The target was a restriction endonuclease type IV Mrr domain-containing protein from Candidatus Woesebacteria bacterium.

Target sequence: MANSIERLIWDVRRERGETSEQKVAFALSFLFEEGRIDGFERSVELDRRGVDFLVKDGSKNYKISVKSSQGGVKWEMREHPERVRKGDLIFVVPGADESVEDLAARILRIINDFEERMHQR

Starting nanobody (VHH), numbered sequentially along the chain: QVQLQESGGGLVQAGGSLRVSCAASGRTSSILVSAWFRQAPGKEREFLAAMGLLGRTKYGDSVRGRFTISRDYAKNSVDLQLDGLRPEDTAVYYCAADLRSNLSDSEGDYDYWGQGTQVTVSS

Folding the sequences together gives this model.
């Protein structure tokens, strides 16, 4: 029996245009409610800059761009090099069968790896 | 963009119940928090309830225990169940939406609003 979260994800997958962003929104909500991040947001201004979500954790903000495929990541890097030049944009491509919980854990690992690279630069 | 439309308002006797609903259209997947406020004539908008994407809730002090926010997955709406209604609950009830994850009780934090639905409670 699917729980309420999984039913919501199923309904969203039937409306394909926003499926990947919605998966990430649920995963970030999971992290937020578990206290792993301090919050997240979206806005028209962020969206115009290729940022789907801004994740807040302590004094740091992380810019996340969600793509449905690795092809979409490559296309954005080619068409908008100014968005990736600073090295502060984190791409997330949710897996087709990846659960919200698994995606949440993976996003947290991506953020932690990004922080480690920032300290070793 | 996000558009919000309230429904379910009307006239009800004191002690009665009413359910108001908030339907969203447009880029509804952008919504992270849905909320209900109300405004009586000559008063400021008052926070009633908010709900996050995974169902966490926050309630205003004046309505604790009487009003319940919930999501209706069949209608794809965010509803507010109004129980134990009193004449002082007479107001226009507004739905609001926010693209930030934190549950806010401040009307200034909400970027999207419906037109409101009138609830009138008679003696």
């Amino acid at each position: 029996m699917a729980n309420s979260i999984e039913r919501l994800i199923w309904d969203v997958r039937r409306e394909r245009g926003e499926t990947s962003e919605q998966k990430v929104a649920f995963a970030l909500s999971f992290l937020f409610e578990e206290g792993r991040i301090d919050g997240f947001e979206r806005s028209v201004e962020l969206d115009r800059r290729g940022v789907d979500f801004l994740v807040k954790d302590g004094s740091k903000n992380y810019k996340i761009s969600v793509k449905s495929s690795q092809g979409g990541v490559k296309w954005e890097m080619r068409e908008h090099p100014e968005r990736v030049r600073k090295g502060d944009l984190i791409f997330v491509v949710p897996g087709a069968d990846e659960s919200v919980e698994d995606l949440a854990a993976r996003i947290l690992r991506i953020i932690n790896d990004f922080e480690e690279r920032m300290h070793q630069r | 963009q996000v558009q919000l439309q309230e429904s379910g308002g009307g006239l009800v006797q004191a002690g009665g119940s009413l359910r108001v609903s908030c339907a969203a259209s447009g880029r509804t997947s952008s919504i992270l928090v849905s909320a209900w406020f109300r405004q009586a004539p000559g008063k400021e908008r008052e926070f009633l309830a908010a709900m996050g994407l995974l169902g966490r809730t926050k309630y205003g002090d004046s309505v604790r225990g009487r009003f319940t926010i919930s999501r209706d997955y069949a209608k794809n709406s965010v509803d507010l169940q109004l129980d134990g209604l009193r004449p002082e609950d007479t107001a226009v009830y507004y739905c609001a939406a926010d693209l930030r994850s934190n549950l806010s009780d401040s009307e200034g934090d909400y970027d999207y609003w419906g037109q409101g639905t009138q609830v009138t409670v008679s003696s």

Structures and outcomes alike are in silico predictions, with binding judged by a model's interface score rather than measured.

The first variant, N102P in CDR3, greatly underperformed the starting design in silico, leaving that design as the reference. N102 had rested against target F32, whereas the proline variant could not be placed reliably. Proline restricts the backbone and lacks an amide hydrogen, so it may have distorted the loop.

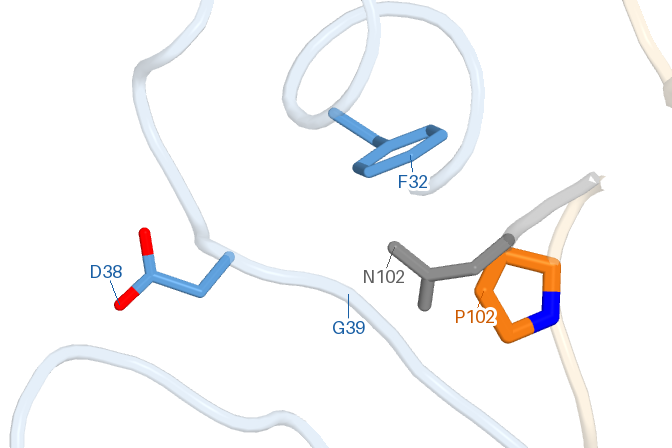
N102P, overlaid on the earlier pose near target F32, D38 and G39, with the old side chain gray, the new one orange and target residues blue. Only one of the repeated predictions is pictured each time, with dashes for its possible hydrogen bonds; the text counts only contacts that most of the models share.

L54D, in CDR2, was far inferior to the reference by the score. The leucine had lain against target F26, S29, F30 and E33, and with aspartate no dependable binding mode emerged. A carboxylate was probably ill suited to two aromatic rings and a neighboring acid.

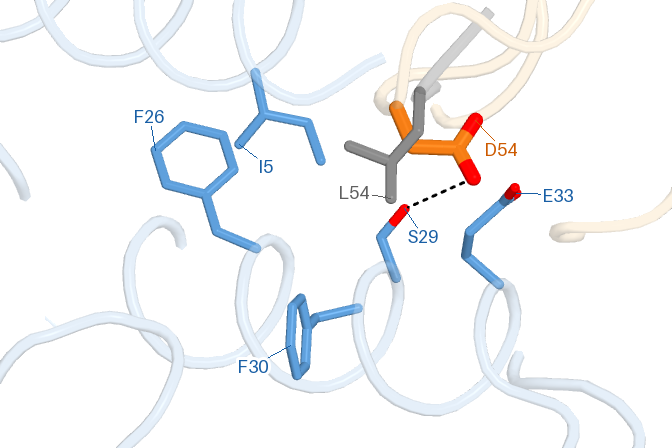
L54D among target I5, F26, S29, F30 and E33.

The CDR1 change S30Y outperformed the reference in silico and was carried forward. Serine had touched only target R42; tyrosine kept that contact and reached target D47, both lying against it and forming a hydrogen bond. Binder R27 also no longer sat close to the like-charged target R42. The larger contact surface plausibly helped, perhaps along with reduced repulsion.

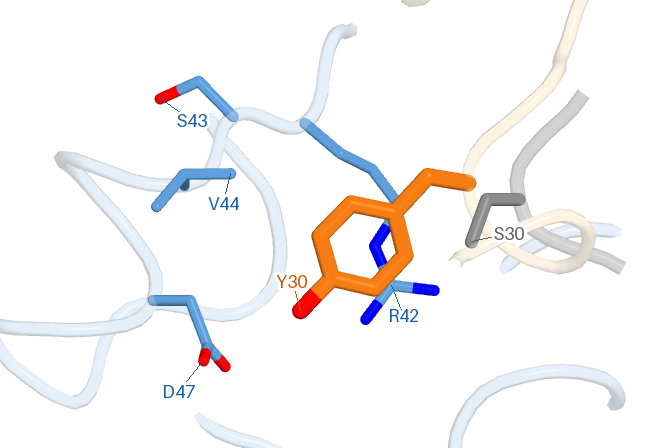
S30Y beside target R42, S43, V44 and D47.

Against the new reference, L32M in CDR1 was inferior by the score. Methionine preserved the leucine's contact with target F40 and added one with target R42, so lost contacts did not explain the decline. The branched, less flexible leucine may simply have fitted better.

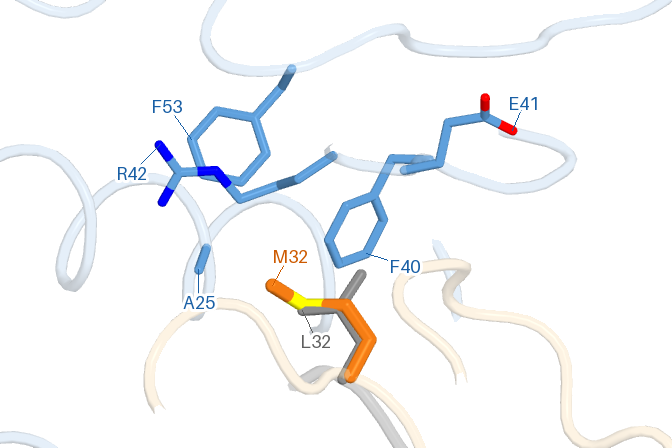
L32M with target A25, F40, E41, R42 and F53.

A charged residue at the same position, L32E, underperformed by a wide margin in silico. Where leucine had met the ring of target F40, glutamate left the complex without a well-defined arrangement. The likely cost was placing a charge where a nonpolar side chain had been sheltered from water.

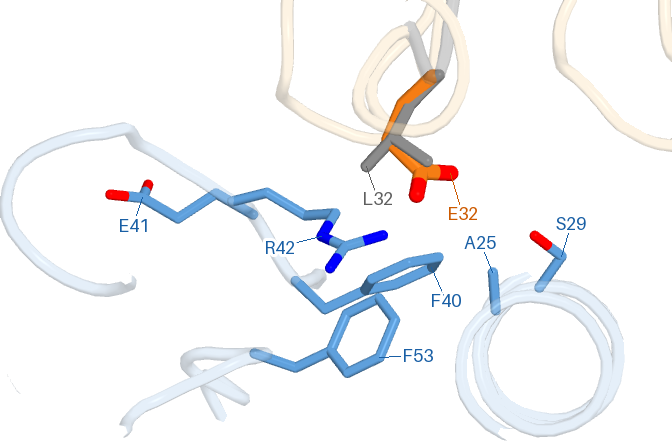
L32E, superimposed on the earlier pose, near target A25, S29, F40 and R42.

By the score, L53F in CDR2 was much inferior to the reference. Leucine had contacted target A25 and F26, and phenylalanine touched both as well as target S29. The added contact did not account for the result, although a rigid ring may have been too bulky against this helix.

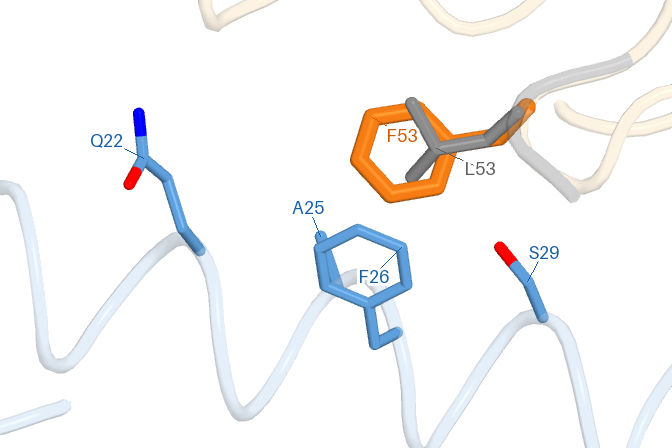
L53F facing target Q22, A25, F26 and S29.

Y30L performed about as well as the reference in silico, and tyrosine was retained. Leucine still leaned on target R42 but lost the contact and hydrogen bond with target D47. The binder shifted, and its S29 gained a backbone-mediated hydrogen bond to target R42. The bond to D47 thus appeared dispensable, either because bulk against R42 mattered more or because the new bond compensated.

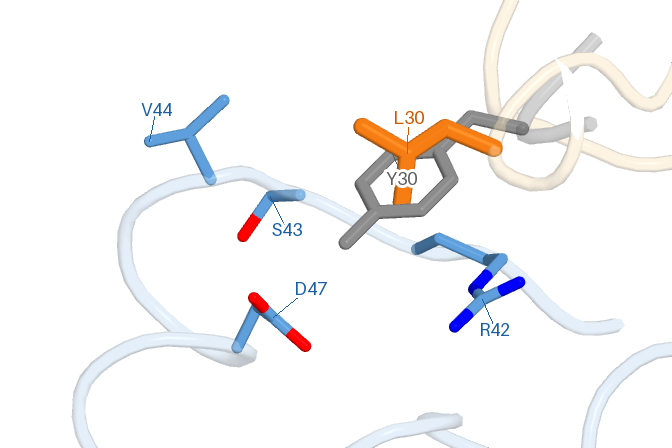
Y30L near target R42, S43, V44 and D47.

Removing the side chain with Y30G gave a variant that was far inferior by the score. Without the tyrosine that had spanned target R42 and D47, the binder's placement became uncertain. Together with the serine and leucine results, this suggested that position 30 benefited from a sizeable side chain, though glycine may also have loosened CDR1.

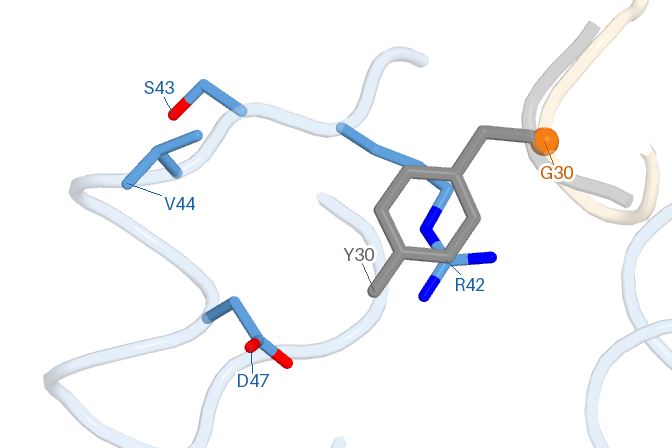
Y30G alongside target R42, S43, V44 and D47.

G55E, in CDR2, left the score essentially unchanged and was not adopted. Neither residue made a persistent contact with the target, although the backbone-mediated hydrogen bond between binder S29 and target R42 appeared again. Position 55 probably faced solvent, which would explain why an acid was tolerated here but not at neighboring position 54.

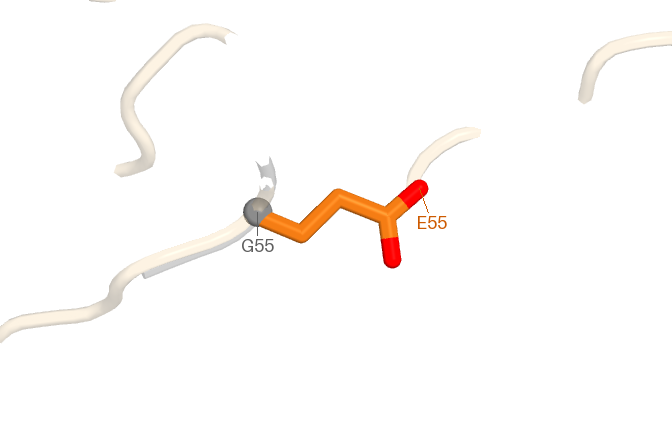
G55E, with no target residue near enough to be drawn.

R100K, in CDR3, was superior by the score and joined S30Y in the reference. Both arginine and lysine lay against target E41, so the contacts offered no clear explanation. Lysine kept the positive charge beside this acid, and its smaller end group may have been easier to accommodate.

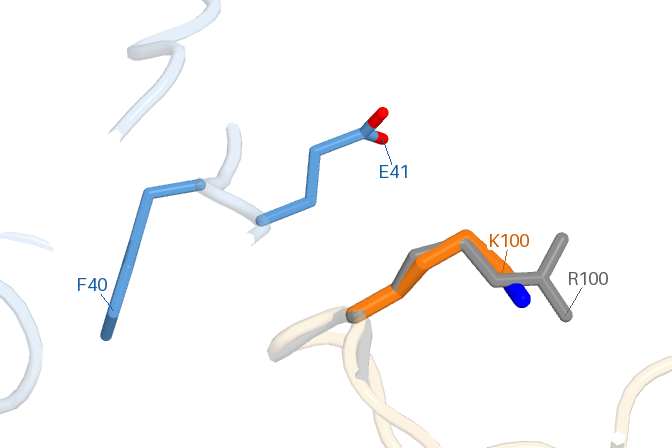
R100K next to target F40 and E41.

On this background, L54N substantially underperformed in silico. The reference leucine nestled among target I5, L8, F26, S29, F30 and E33. Asparagine formed hydrogen bonds to target S29 and the backbone of target F26 but packed only against S29, which binder L53 now also touched. As with aspartate, a polar group of similar size seemed unable to replace leucine in this largely hydrophobic patch, even with new hydrogen bonds.

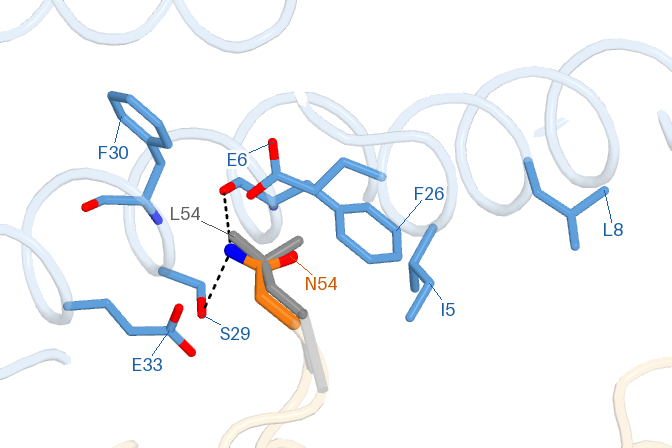
L54N surrounded by target I5, L8, F26, S29, F30 and E33.

The CDR3 variant L99F was comparable to the reference by the score, so leucine stayed. Both residues lay against target R42 and shared a main-chain hydrogen bond with it. Because that bond requires no particular side chain, the position plausibly had some latitude.

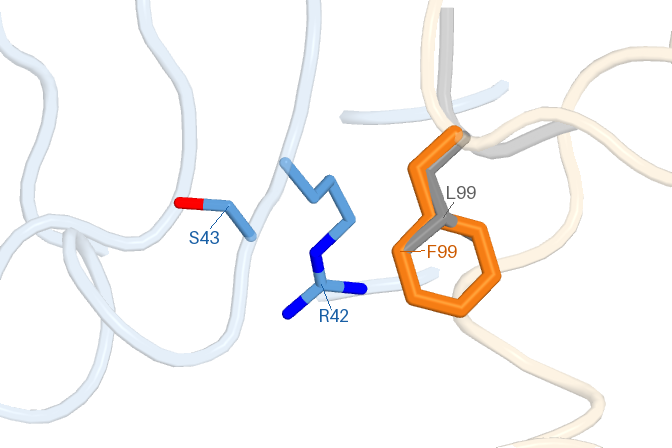
L99F beside target R42 and S43.

The charge reversal K100E heavily underperformed the reference in silico. Glutamate still touched target E41, as lysine had, but now brought two negative charges together. Repulsion was the likely cause, and a new contact between binder Y30 and target V44 did not offset the loss.

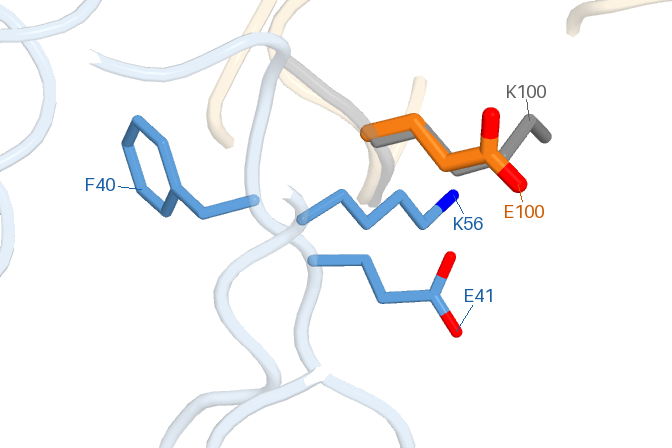
K100E with target F40, E41 and K56.

S101K, also in CDR3, proved far inferior by the score. Serine had fitted against target F32 and F40, making a main-chain hydrogen bond with F40 and a further bond to its backbone. No reliable complex was predicted with lysine. Its long, charged side chain probably could neither fit this close approach to the target strand nor replace the serine hydroxyl.

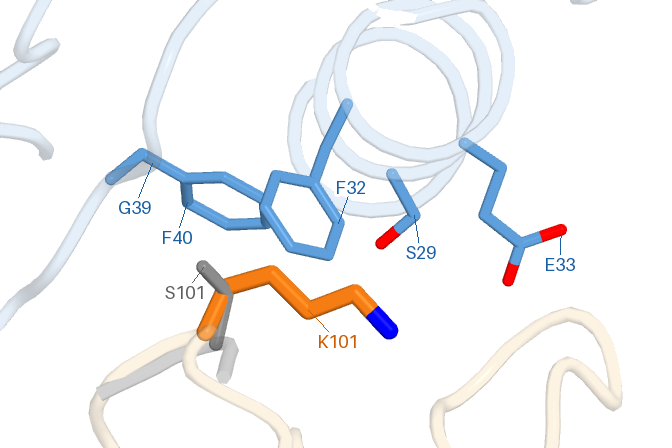
S101K among target S29, F32, E33, G39 and F40.

L53F was tried again, now with K100 present, and once more underperformed markedly in silico. As before, the ring added target S29 to the leucine's contacts with target A25 and F26. The repeated result supported a local preference for the smaller aliphatic residue, whichever basic residue occupied position 100.

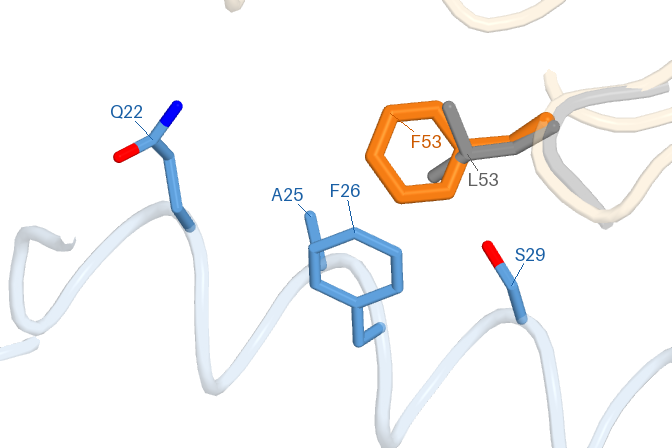
L53F shown with target Q22, A25, F26 and S29.

S29F, in the binder's CDR1, was greatly inferior to the reference by the score. Serine had only grazed target Q22 and R42, whereas phenylalanine pressed against target E18 and R42. These charged neighbors may have made a poor setting for a large hydrophobic ring, although the contacts alone did not establish the cause.

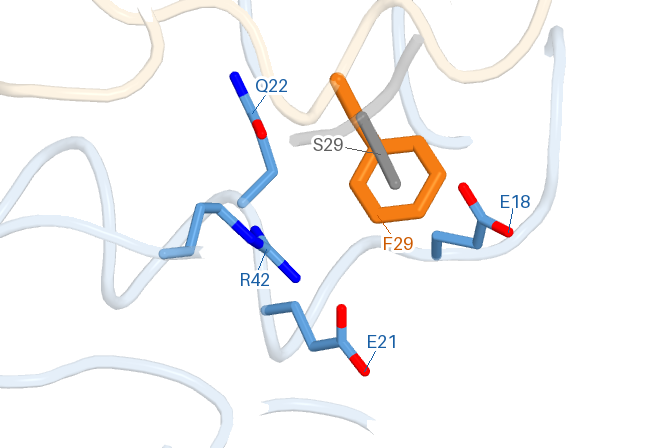
Binder S29F near target E18, E21, Q22 and R42.

In silico, L99W underperformed the reference by a large margin. Tryptophan preserved the leucine's contact and main-chain hydrogen bond with target R42 and extended to target S43 and V44, but the binder moved on the target. Since phenylalanine had been tolerated, the larger indole probably exceeded the available room and disturbed the fit elsewhere.

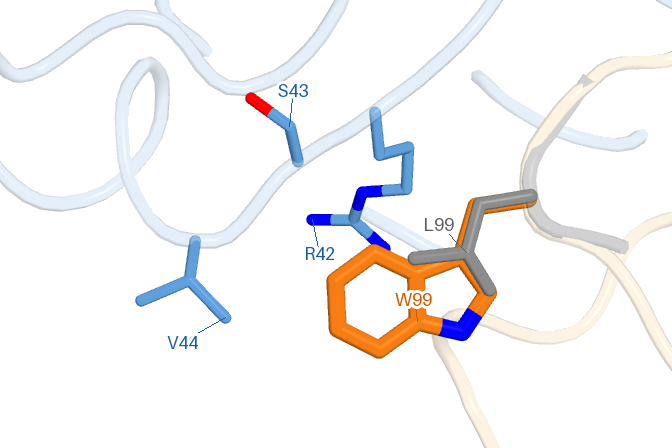
L99W against target R42, S43 and V44.

The best design overall was S30Y/R100K, which far outperformed the starting nanobody in silico and had a confidently predicted interface. In its model, binder R27 formed a salt bridge with target D47, and framework Y73 lay against target L8 and D11; neither binder position was varied.

Final sequence: QVQLQESGGGLVQAGGSLRVSCAASGRTSYILVSAWFRQAPGKEREFLAAMGLLGRTKYGDSVRGRFTISRDYAKNSVDLQLDGLRPEDTAVYYCAADLKSNLSDSEGDYDYWGQGTQVTVSS

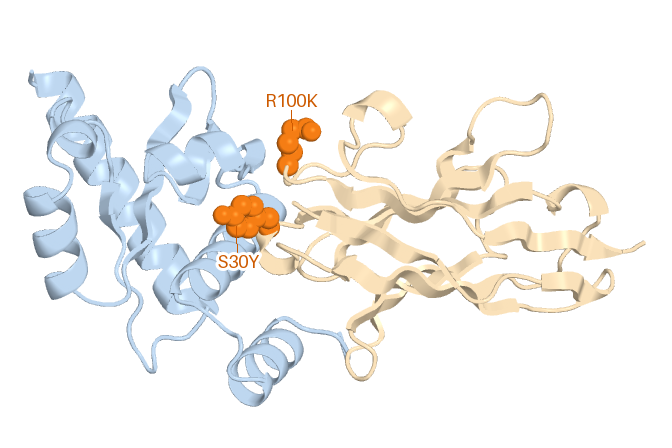
The whole final complex, with the target pale blue, the binder pale orange and the S30Y/R100K side chains as orange spheres.

For this target, the predictions favored a binder that combined aliphatic packing with backbone pairing. Leucine was preferred at binder positions 53 and 54, against the helical surface around target A25, F26 and F30, and at position 32, against target F40. CDR3 paired with the main chain of target F40 and R42, and did best with leucine or phenylalanine at 99, lysine at 100 beside target E41, the small serine at 101 and asparagine rather than proline at 102. Binder position 30 called for a substantial side chain, tyrosine or leucine, against target R42, while position 55 tolerated an acid.

The predictions disfavored acids at binder positions 32, 54 and 100, asparagine at 54, methionine at 32, glycine at 30 and lysine at 101. They also argued against phenylalanine at 29 or 53 and tryptophan at 99, each of which touched more of the target yet sharply worsened predicted binding.